Target, a hydrolase from Gammaproteobacteria: MKSPQLIDAHNALVAVIDIQEKLLPAIHNAEQLVERTEWLLNVATDLGVPVWFTEQYPQGLGHTVPALSKHISKANTVEKSHFSAWQSSEFQKMLRITERQQIVLVGMETHVCVLQTALDLKHFGFEVFVVNDAVSSRTPESKQTALARLEREGVHIVNAEMVTFEWLHDSANPKFKHISKTYLR

Starting design, a 91-residue minibinder: DRERRRRGRRLGEEMLENGIPFDDDDLDDERGQAVVDALVVLGEESGDPELQFLAKLVVFLQEQGISPAKIVRRMRRLWEEYIEERRRRRR

Predicted starting complex, target first:
């Protein structure tokens, strides 16, 4: 049994916040954001960690970018109008039925939807992990201010490799060779 | 198929009136699958966005490889809330 402070693949869910076609062009390091997000989602899928997507007003802002489409199903996307995903009753119900307490946040913007979602989740008793190399804003300064505030409020700031190694936990994990060869070389 | 859909529809109608007919202790994967099929059929055949969403959650849990009995146990409280809300609106 590992420390409850480590991220457990059986207790984690990845929420991908608003990586949408019309928002992405203005985002600082957008290519890194998408690449790191896709990388982590591939790991999550291979390790059986559920993935859920949010889309802010997709009628106006477009849908999640095509680079992530292989992780999108008919059943794992919710639309929202609030900046916090928690304010969607559908998102809340999804969390209830998954029974996952460790919420790994990726997406954009770090200082808007990610920030507000993280703070709501923290307030309502979830352990919240924001993936530094898989979140971004229009400016790096907005991102860094948001991450500093989140850390002060008890939200954990991590990177994608930290999440992956915590999920694997043990190099004897049956998935370790596959993950290491495919993603960690 | 057509017979599975017919059974799902019949059980779904029963569940709307009387709730899920099996306690969590009485669920096995066969009974769980019957309830899961009923929830999906209700969502597919209903114009009610709330039933469509509940079916969506069932499909999400299936995609995660959750067994039918476990899906029903996880969905039970949401189903009960839906039924309570539905009765309140129909008065």
């Amino acid at each position: 049994m590992k420390s409850p402070q480590l991220i457990d693949a059986h207790n984690a869910l990845v929420a991908v916040i608003d990586i949408q076609e019309k928002l992405l062009p203005a985002i600082h390091n957008a290519e890194q954001l998408v690449e790191r997000t896709e990388w982590l989602l591939n790991v999550a899928t291979d390790l059986g960690v559920p993935v859920w997507f949010t889309e802010q007003y997709p009628q106006g802002l477009g849908h999640t970018v095509p680079a992530l489409s292989k992780h999108i199903s008919k059943a794992n996307t919710v639309e929202k109008s609030h900046f916090s995903a928690w304010q969607s009753s559908e998102f809340q119900k999804m969390l209830r039925i998954t029974e996952r307490q460790q919420i790994v946040l990726v997406g954009m913007e770090t200082h808007v939807c990610v920030l507000q979602t993280a703070l709501d989740l923290k307030h309502f008793g979830f352990e919240v992990f924001v993936v530094n190399d898989a979140v971004s804003s229009r400016t790096p300064e907005s991102k860094q201010t948001a991450l500093a505030r989140l850390e002060r409020e008890g939200v954990h700031i991590v990177n994608a490799e930290m999440v992956t190694f915590e999920w694997l936990h043990d190099s004897a994990n049956p998935k370790f060779k596959h993950i290491s060869k495919t993603y960690l070389r | 198929d057509r017979e599975r859909r017919r059974r799902g529809r019949r059980l779904g109608e029963e569940m709307l009136e009387n709730g899920i007919p099996f306690d969590d202790d009485d669920l096995d994967d066969e009974r769980g699958q019957a309830v899961v099929d009923a929830l999906v059929v209700l969502g597919e055949e209903s114009g009610d966005p709330e039933l469509q969403f509940l079916a969506k959650l069932v499909v999400f849990l299936q995609e995660q490889g959750i067994s039918p009995a476990k899906i029903v146990r996880r969905m039970r409280r949401l189903w009960e809330e839906y039924i309570e809300e539905r009765r309140r609106r129909r008065r």

The site comprises a helical stretch of the target (E90, K93, M94, R96, I97, T98), strand residues V51, W52, T77 and V78, and loop residues P50, S73 to N76 and E99. The binder meets it with helix 3, which carries F53, K56, L57 and F60, and helix 4, which carries R74, L78 and E81. All structures are computed, and every effect on binding reflects a prediction model's assessment of the interface, not a measurement.

## Candidate 1

F60→I ranks far worse than the starting design. In helix 3, F60 rests against target W52, A75, N76 and T98. Isoleucine keeps only A75 and adds M94, while binder E63 loses its hydrogen bond to target S73. The shorter, branched side chain probably cannot span the surface that the ring covers.

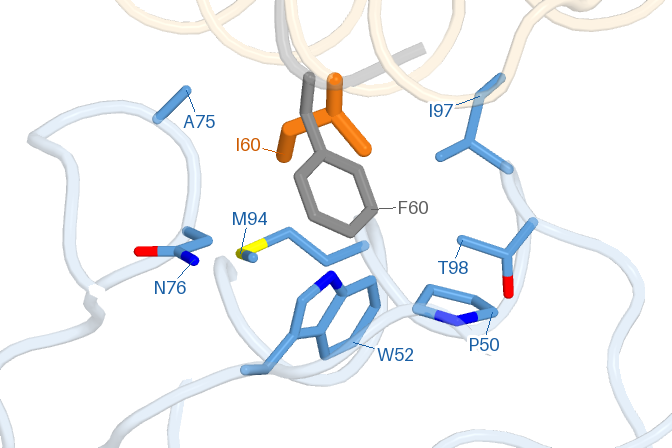
F60→I near target W52, A75, N76 and T98, with the old side chain gray, the new one orange and target residues blue. These views use one predicted model apiece and draw its polar contacts as dashes; only those that persist from model to model count as bonds in the text.

## Candidate 2

A34→E leaves predicted affinity essentially unchanged. Neither side chain at this helix 2 position engages the target consistently, which plausibly explains the indifference to added charge. The starting design remains the current lead.

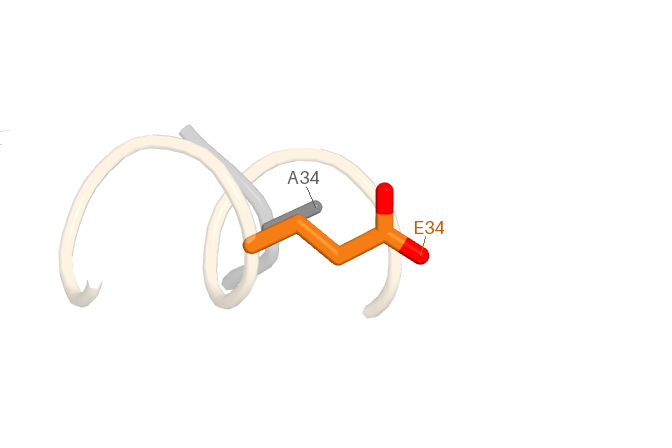
A34→E, with no target residue near enough to be drawn.

## Candidate 3

With L57→Q + L78→Y, predicted affinity decreases sharply. L57 in helix 3 lies against target K93, M94 and I97, whereas glutamine retains only M94. In helix 4, tyrosine keeps target R96 and I97 and adds a hydrogen bond to R96, but loses K93. Reduced nonpolar coverage is a likely cause, although the two substitutions cannot be separated.

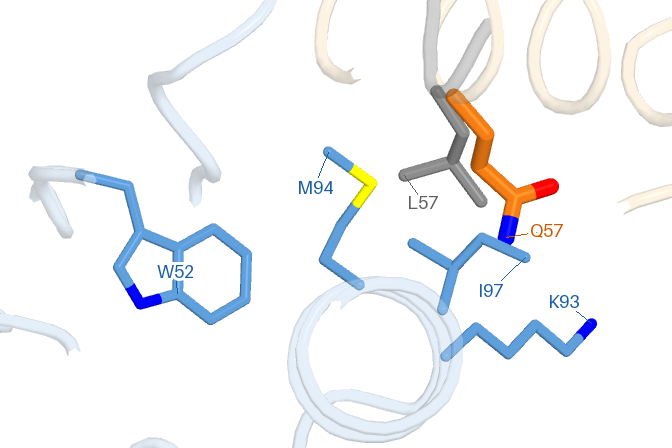
L57→Q beside target W52, K93, M94 and I97.

## Candidate 4

F60→Y + E81→K is far inferior by the score. Tyrosine hydrogen-bonds to target W52 and still meets N76, but gives up A75 and T98. In helix 4, lysine abolishes the salt bridge from E81 to target R96. Either the hydroxyl on a tightly fitted ring or the charge reversal could be responsible.

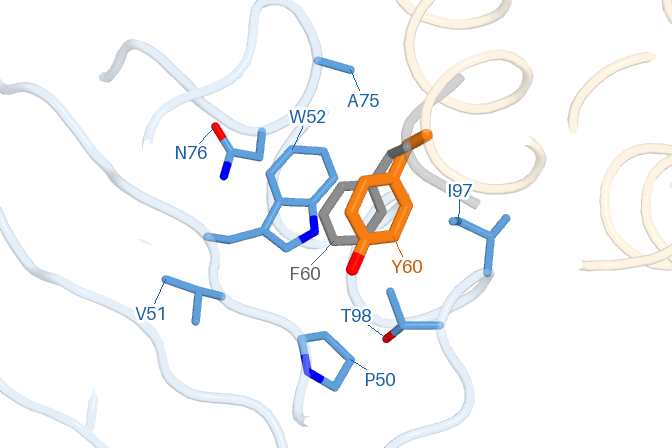
F60→Y among target W52, A75, N76 and T98.

## Candidate 5

L57→Y is predicted to be severely damaging. Tyrosine retains target M94 and I97 but not K93, and neighboring contacts suffer: binder F60 leaves target T98, L61 leaves target I97, and R74 loses its hydrogen bond to the I97 backbone. The ring appears too bulky for the space leucine occupies.

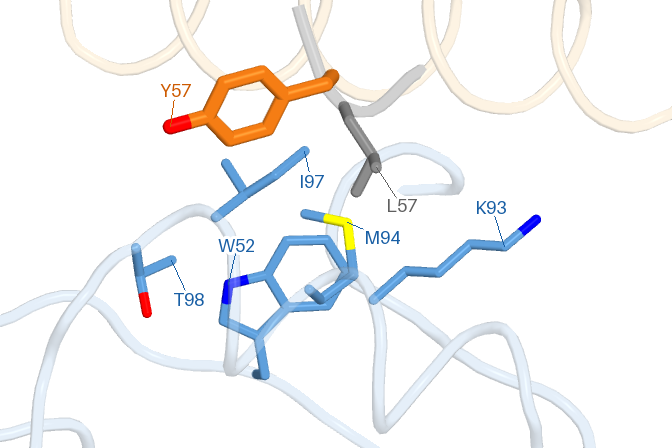
L57→Y with target W52, K93, M94, I97 and T98.

## Candidate 6

K70→E + R77→E ranks better and becomes the current lead. In helix 4, R77 only grazes target R96, another positive residue, whereas E77 forms a salt bridge with it. Position 70 goes from no consistent contact to a potentially repulsive placement near target E99. The new salt bridge is the likelier source of the gain, but neither substitution is tested alone.

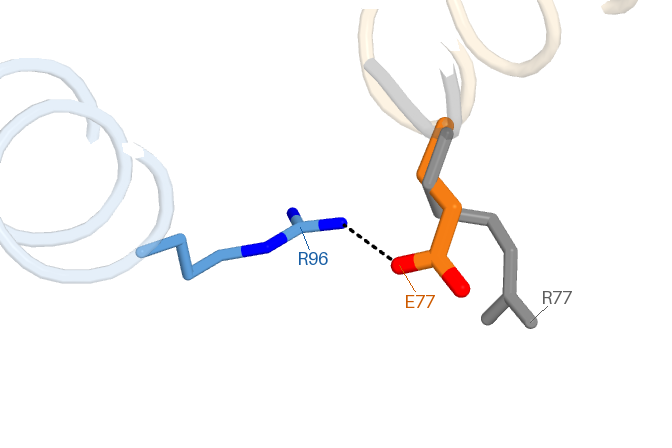
R77→E next to target R96.

## Candidate 7

For E63→T + R74→W, predicted affinity is much lower than for the current lead. The model cannot place this binder reliably, so its new contacts are unknown. The substitutions remove the hydrogen bond from E63 to target S73 and an arginine that bonds to the backbone of target I97 and T98 and pairs with E99. Tryptophan is a poor chemical substitute for that network.

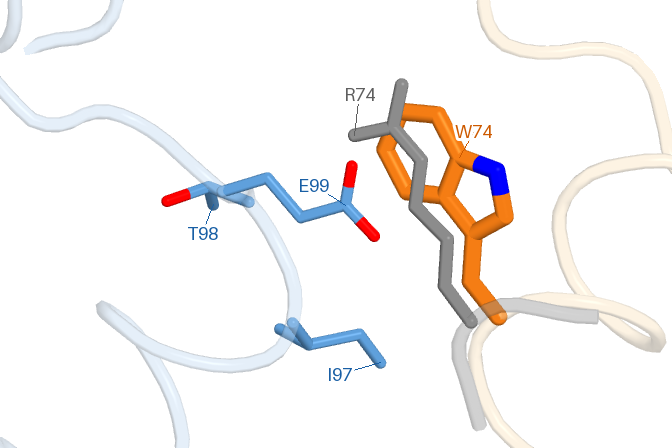
R74→W near target I97, T98 and E99.

## Candidate 8

F60→S + L61→W also ranks far worse, with no dependable binding geometry. Serine removes the ring that covers target W52, A75, N76 and T98, and tryptophan adds bulk where L61 meets target I97. A cavity, crowding or both may be at fault.

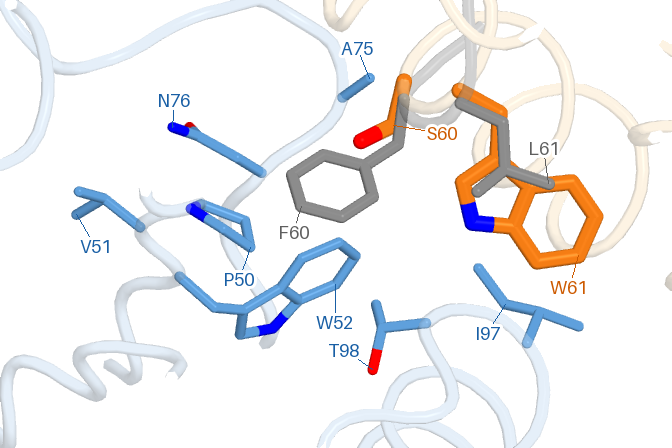
F60→S + L61→W overlaid on the earlier design's pose, with target W52, A75, N76, I97 and T98.

## Candidate 9

Predicted affinity decreases greatly with F60→Q + L61→F, and the binder's placement is again uncertain. A polar amide replaces the ring facing target W52, while a ring replaces the leucine against target I97. Moving the aromatic group one position along helix 3 does not appear to preserve its function.

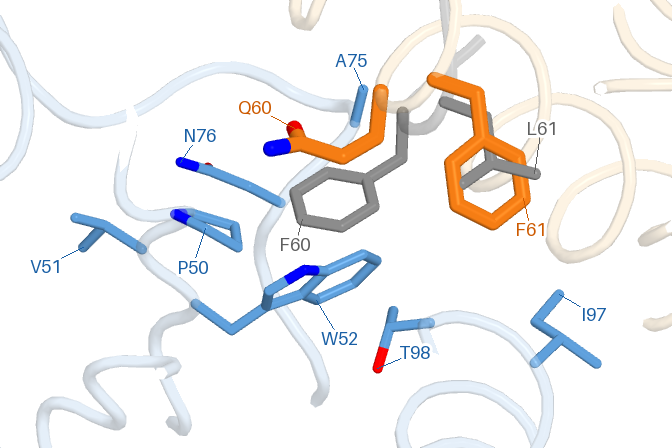
F60→Q + L61→F near target W52, A75, N76 and I97.

## Candidate 10

E50→F is inferior by the score. In the current lead, E50 in helix 3 forms a salt bridge with target K93. Phenylalanine still touches the lysine but cannot balance its charge, and binder L57 loses contact with K93. Charge pairing seems more useful here than nonpolar bulk.

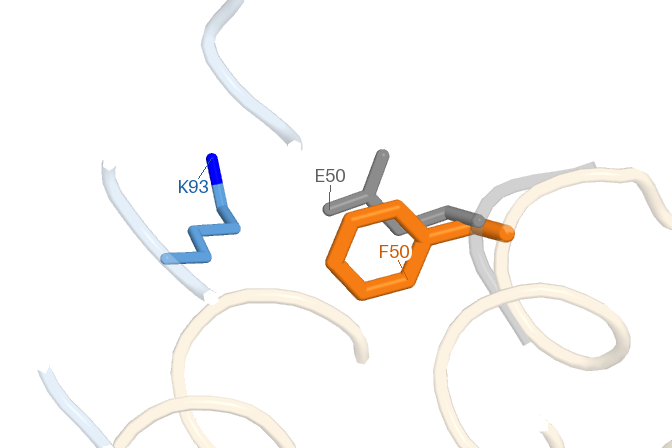
E50→F beside target K93.

## Candidate 11

E63→L + E70→Q is predicted to be tolerated, with no clear change in rank, and is not carried forward. Leucine gives up the hydrogen bond to target S73 and only brushes A75, while glutamine removes the negative charge near target E99. Either both effects are small or they offset one another.

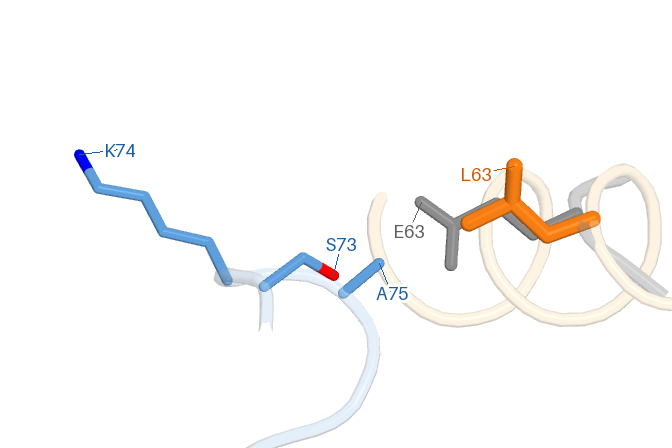
E63→L near target S73, K74 and A75.

## Candidate 12

F53→H + F60→M gives a much lower predicted affinity. In helix 3, histidine preserves the contacts of F53 with target E90 and K93. Methionine keeps target W52 and A75 but trades N76 and T98 for M94 and I97. The flexible chain may fit less well than the flat ring, though histidine could also contribute.

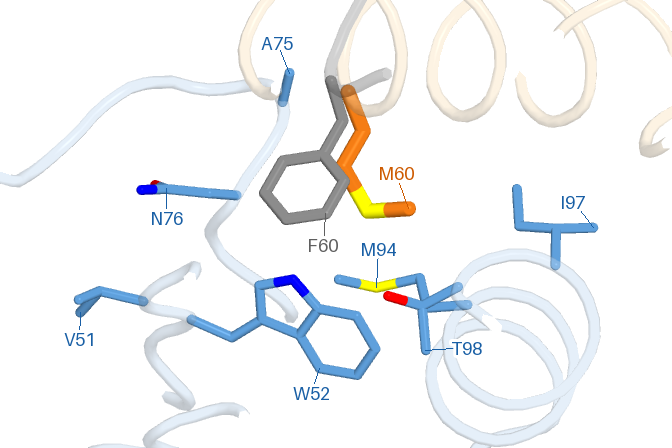
F60→M among target W52, A75, N76, M94, I97 and T98.

## Candidate 13

R74→T alone ranks far worse. Threonine touches target I97 but loses the backbone hydrogen bonds to I97 and T98 and the salt bridge with E99. Binder E50 and L57 also disengage from target K93. Arginine's reach and charged, hydrogen-bonding tip probably anchor helix 4, and their loss could also account for candidate 7.

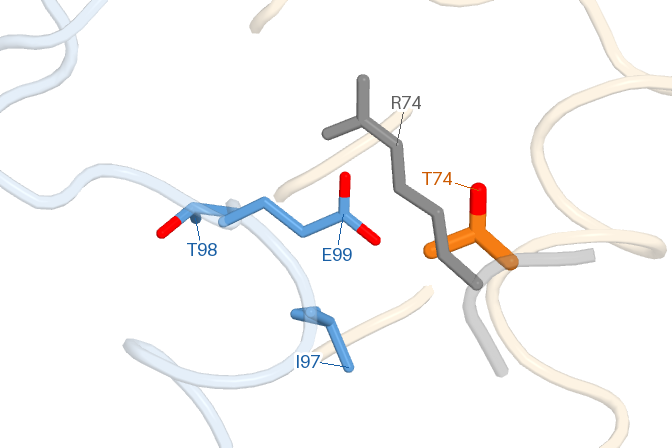
R74→T with target I97, T98 and E99.

## Candidate 14

Predicted affinity decreases with E77→W. Tryptophan lies against target R96 in place of the salt bridge. Binder E50 and L57 also lose target K93, and L78 loses target I97. The result supports the inference from candidate 6 that an acidic residue suits this position.

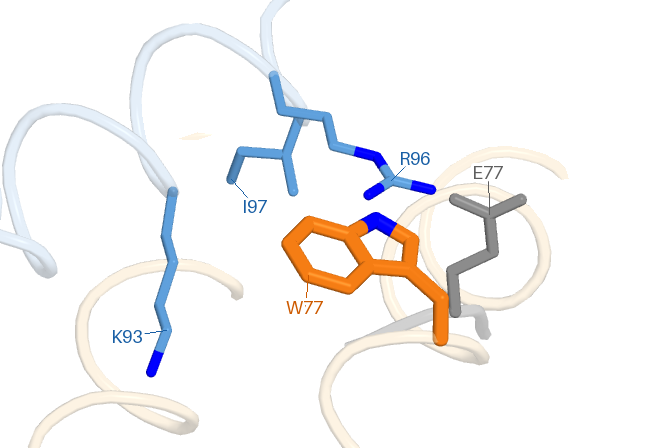
E77→W near target K93, R96 and I97.

## Candidate 15

F53→I is predicted to be advantageous and joins K70→E + R77→E in the current lead. Isoleucine keeps target E90 and releases K93. Binder K56 now forms a salt bridge with E90, and F60 gains target M94. The smaller side chain may let helix 3 settle more closely, but both added contacts also occur in poorly ranked candidates, so they do not fully explain the gain.

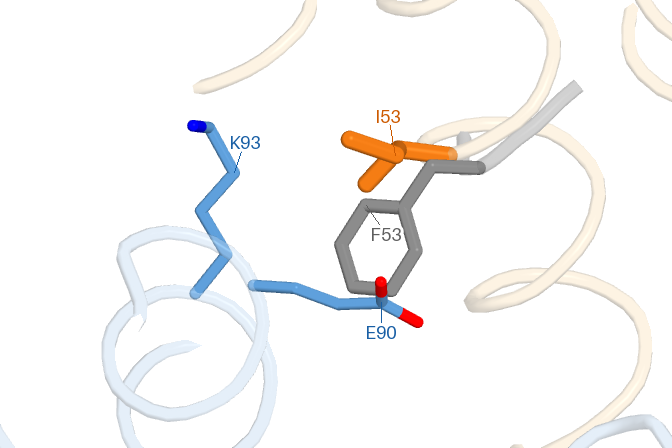
F53→I beside target E90 and K93.

## Candidate 16

F60→E is far inferior by the score to the new current lead. Glutamate touches and hydrogen-bonds to target W52 but abandons A75, N76, M94 and T98, and binder E63 loses target S73. A hydrogen bond probably cannot repay the lost coverage and the cost of placing a charge in this largely nonpolar pocket.

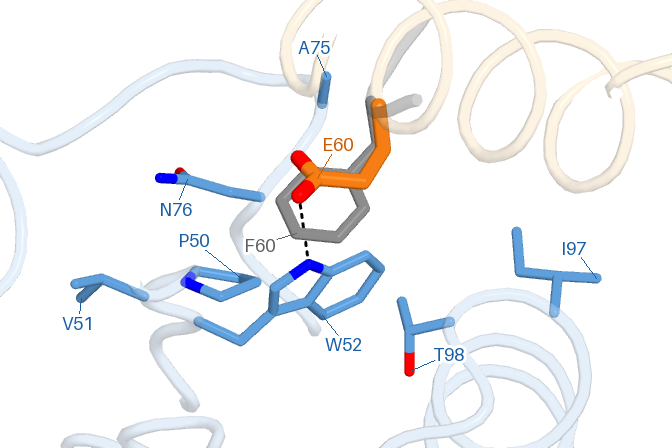
F60→E among target W52, A75, N76 and T98.

## Candidate 17

L57→Y + F60→M ranks far worse, and the model finds no reliable arrangement of the complex. In the current lead, L57 and F60 share target W52 and M94 and between them cover A75, N76, K93, I97 and T98. Altering both probably disrupts the core of the interface, although tyrosine alone is already damaging in candidate 5.

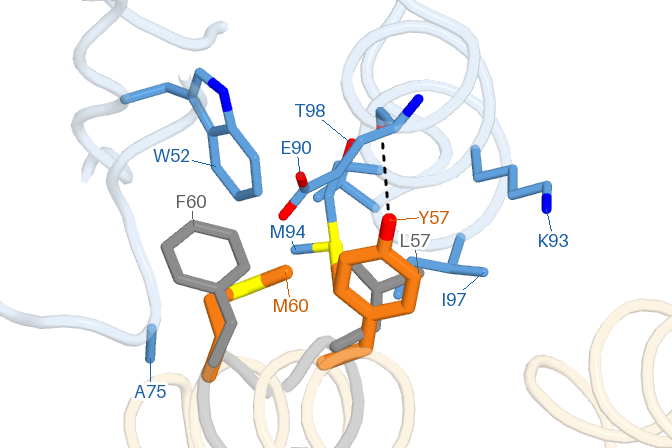
L57→Y + F60→M with target W52, A75, K93, M94, I97 and T98.

## Final design and target preferences

The best design overall is candidate 15, which carries F53→I + K70→E + R77→E. It ranks far better than the starting design, and its interface is predicted with confidence.

Final sequence: DRERRRRGRRLGEEMLENGIPFDDDDLDDERGQAVVDALVVLGEESGDPELQILAKLVVFLQEQGISPAEIVRRMRELWEEYIEERRRRRR

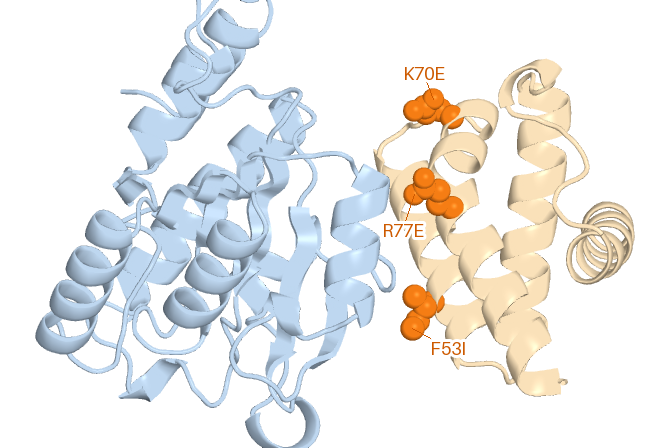
The final complex, with the target pale blue, the binder pale orange and side chains that differ from the start as orange spheres.

The predictions favor a closely fitted nonpolar core on helix 3. Binder position 60 is best served by phenylalanine, spanning target W52, A75, N76, M94 and T98, and position 57 by leucine against target W52, K93, M94 and I97. Isoleucine is preferred to phenylalanine at position 53. Binder L61 and L78 add coverage of target I97, but neither is varied alone.

Around this core, the predictions favor complementary charges: arginine at binder position 74 for target E99 and the adjoining backbone, glutamate at 50 for target K93, and glutamate at 77 for target R96. Binder E81 with target R96 and binder K56 with target E90 fit the same pattern, without separate tests. Positions 34, 63 and 70 appear more permissive. The changes to avoid are replacing F60, enlarging L57, shortening R74 and exchanging salt-bridging glutamates for aromatic residues.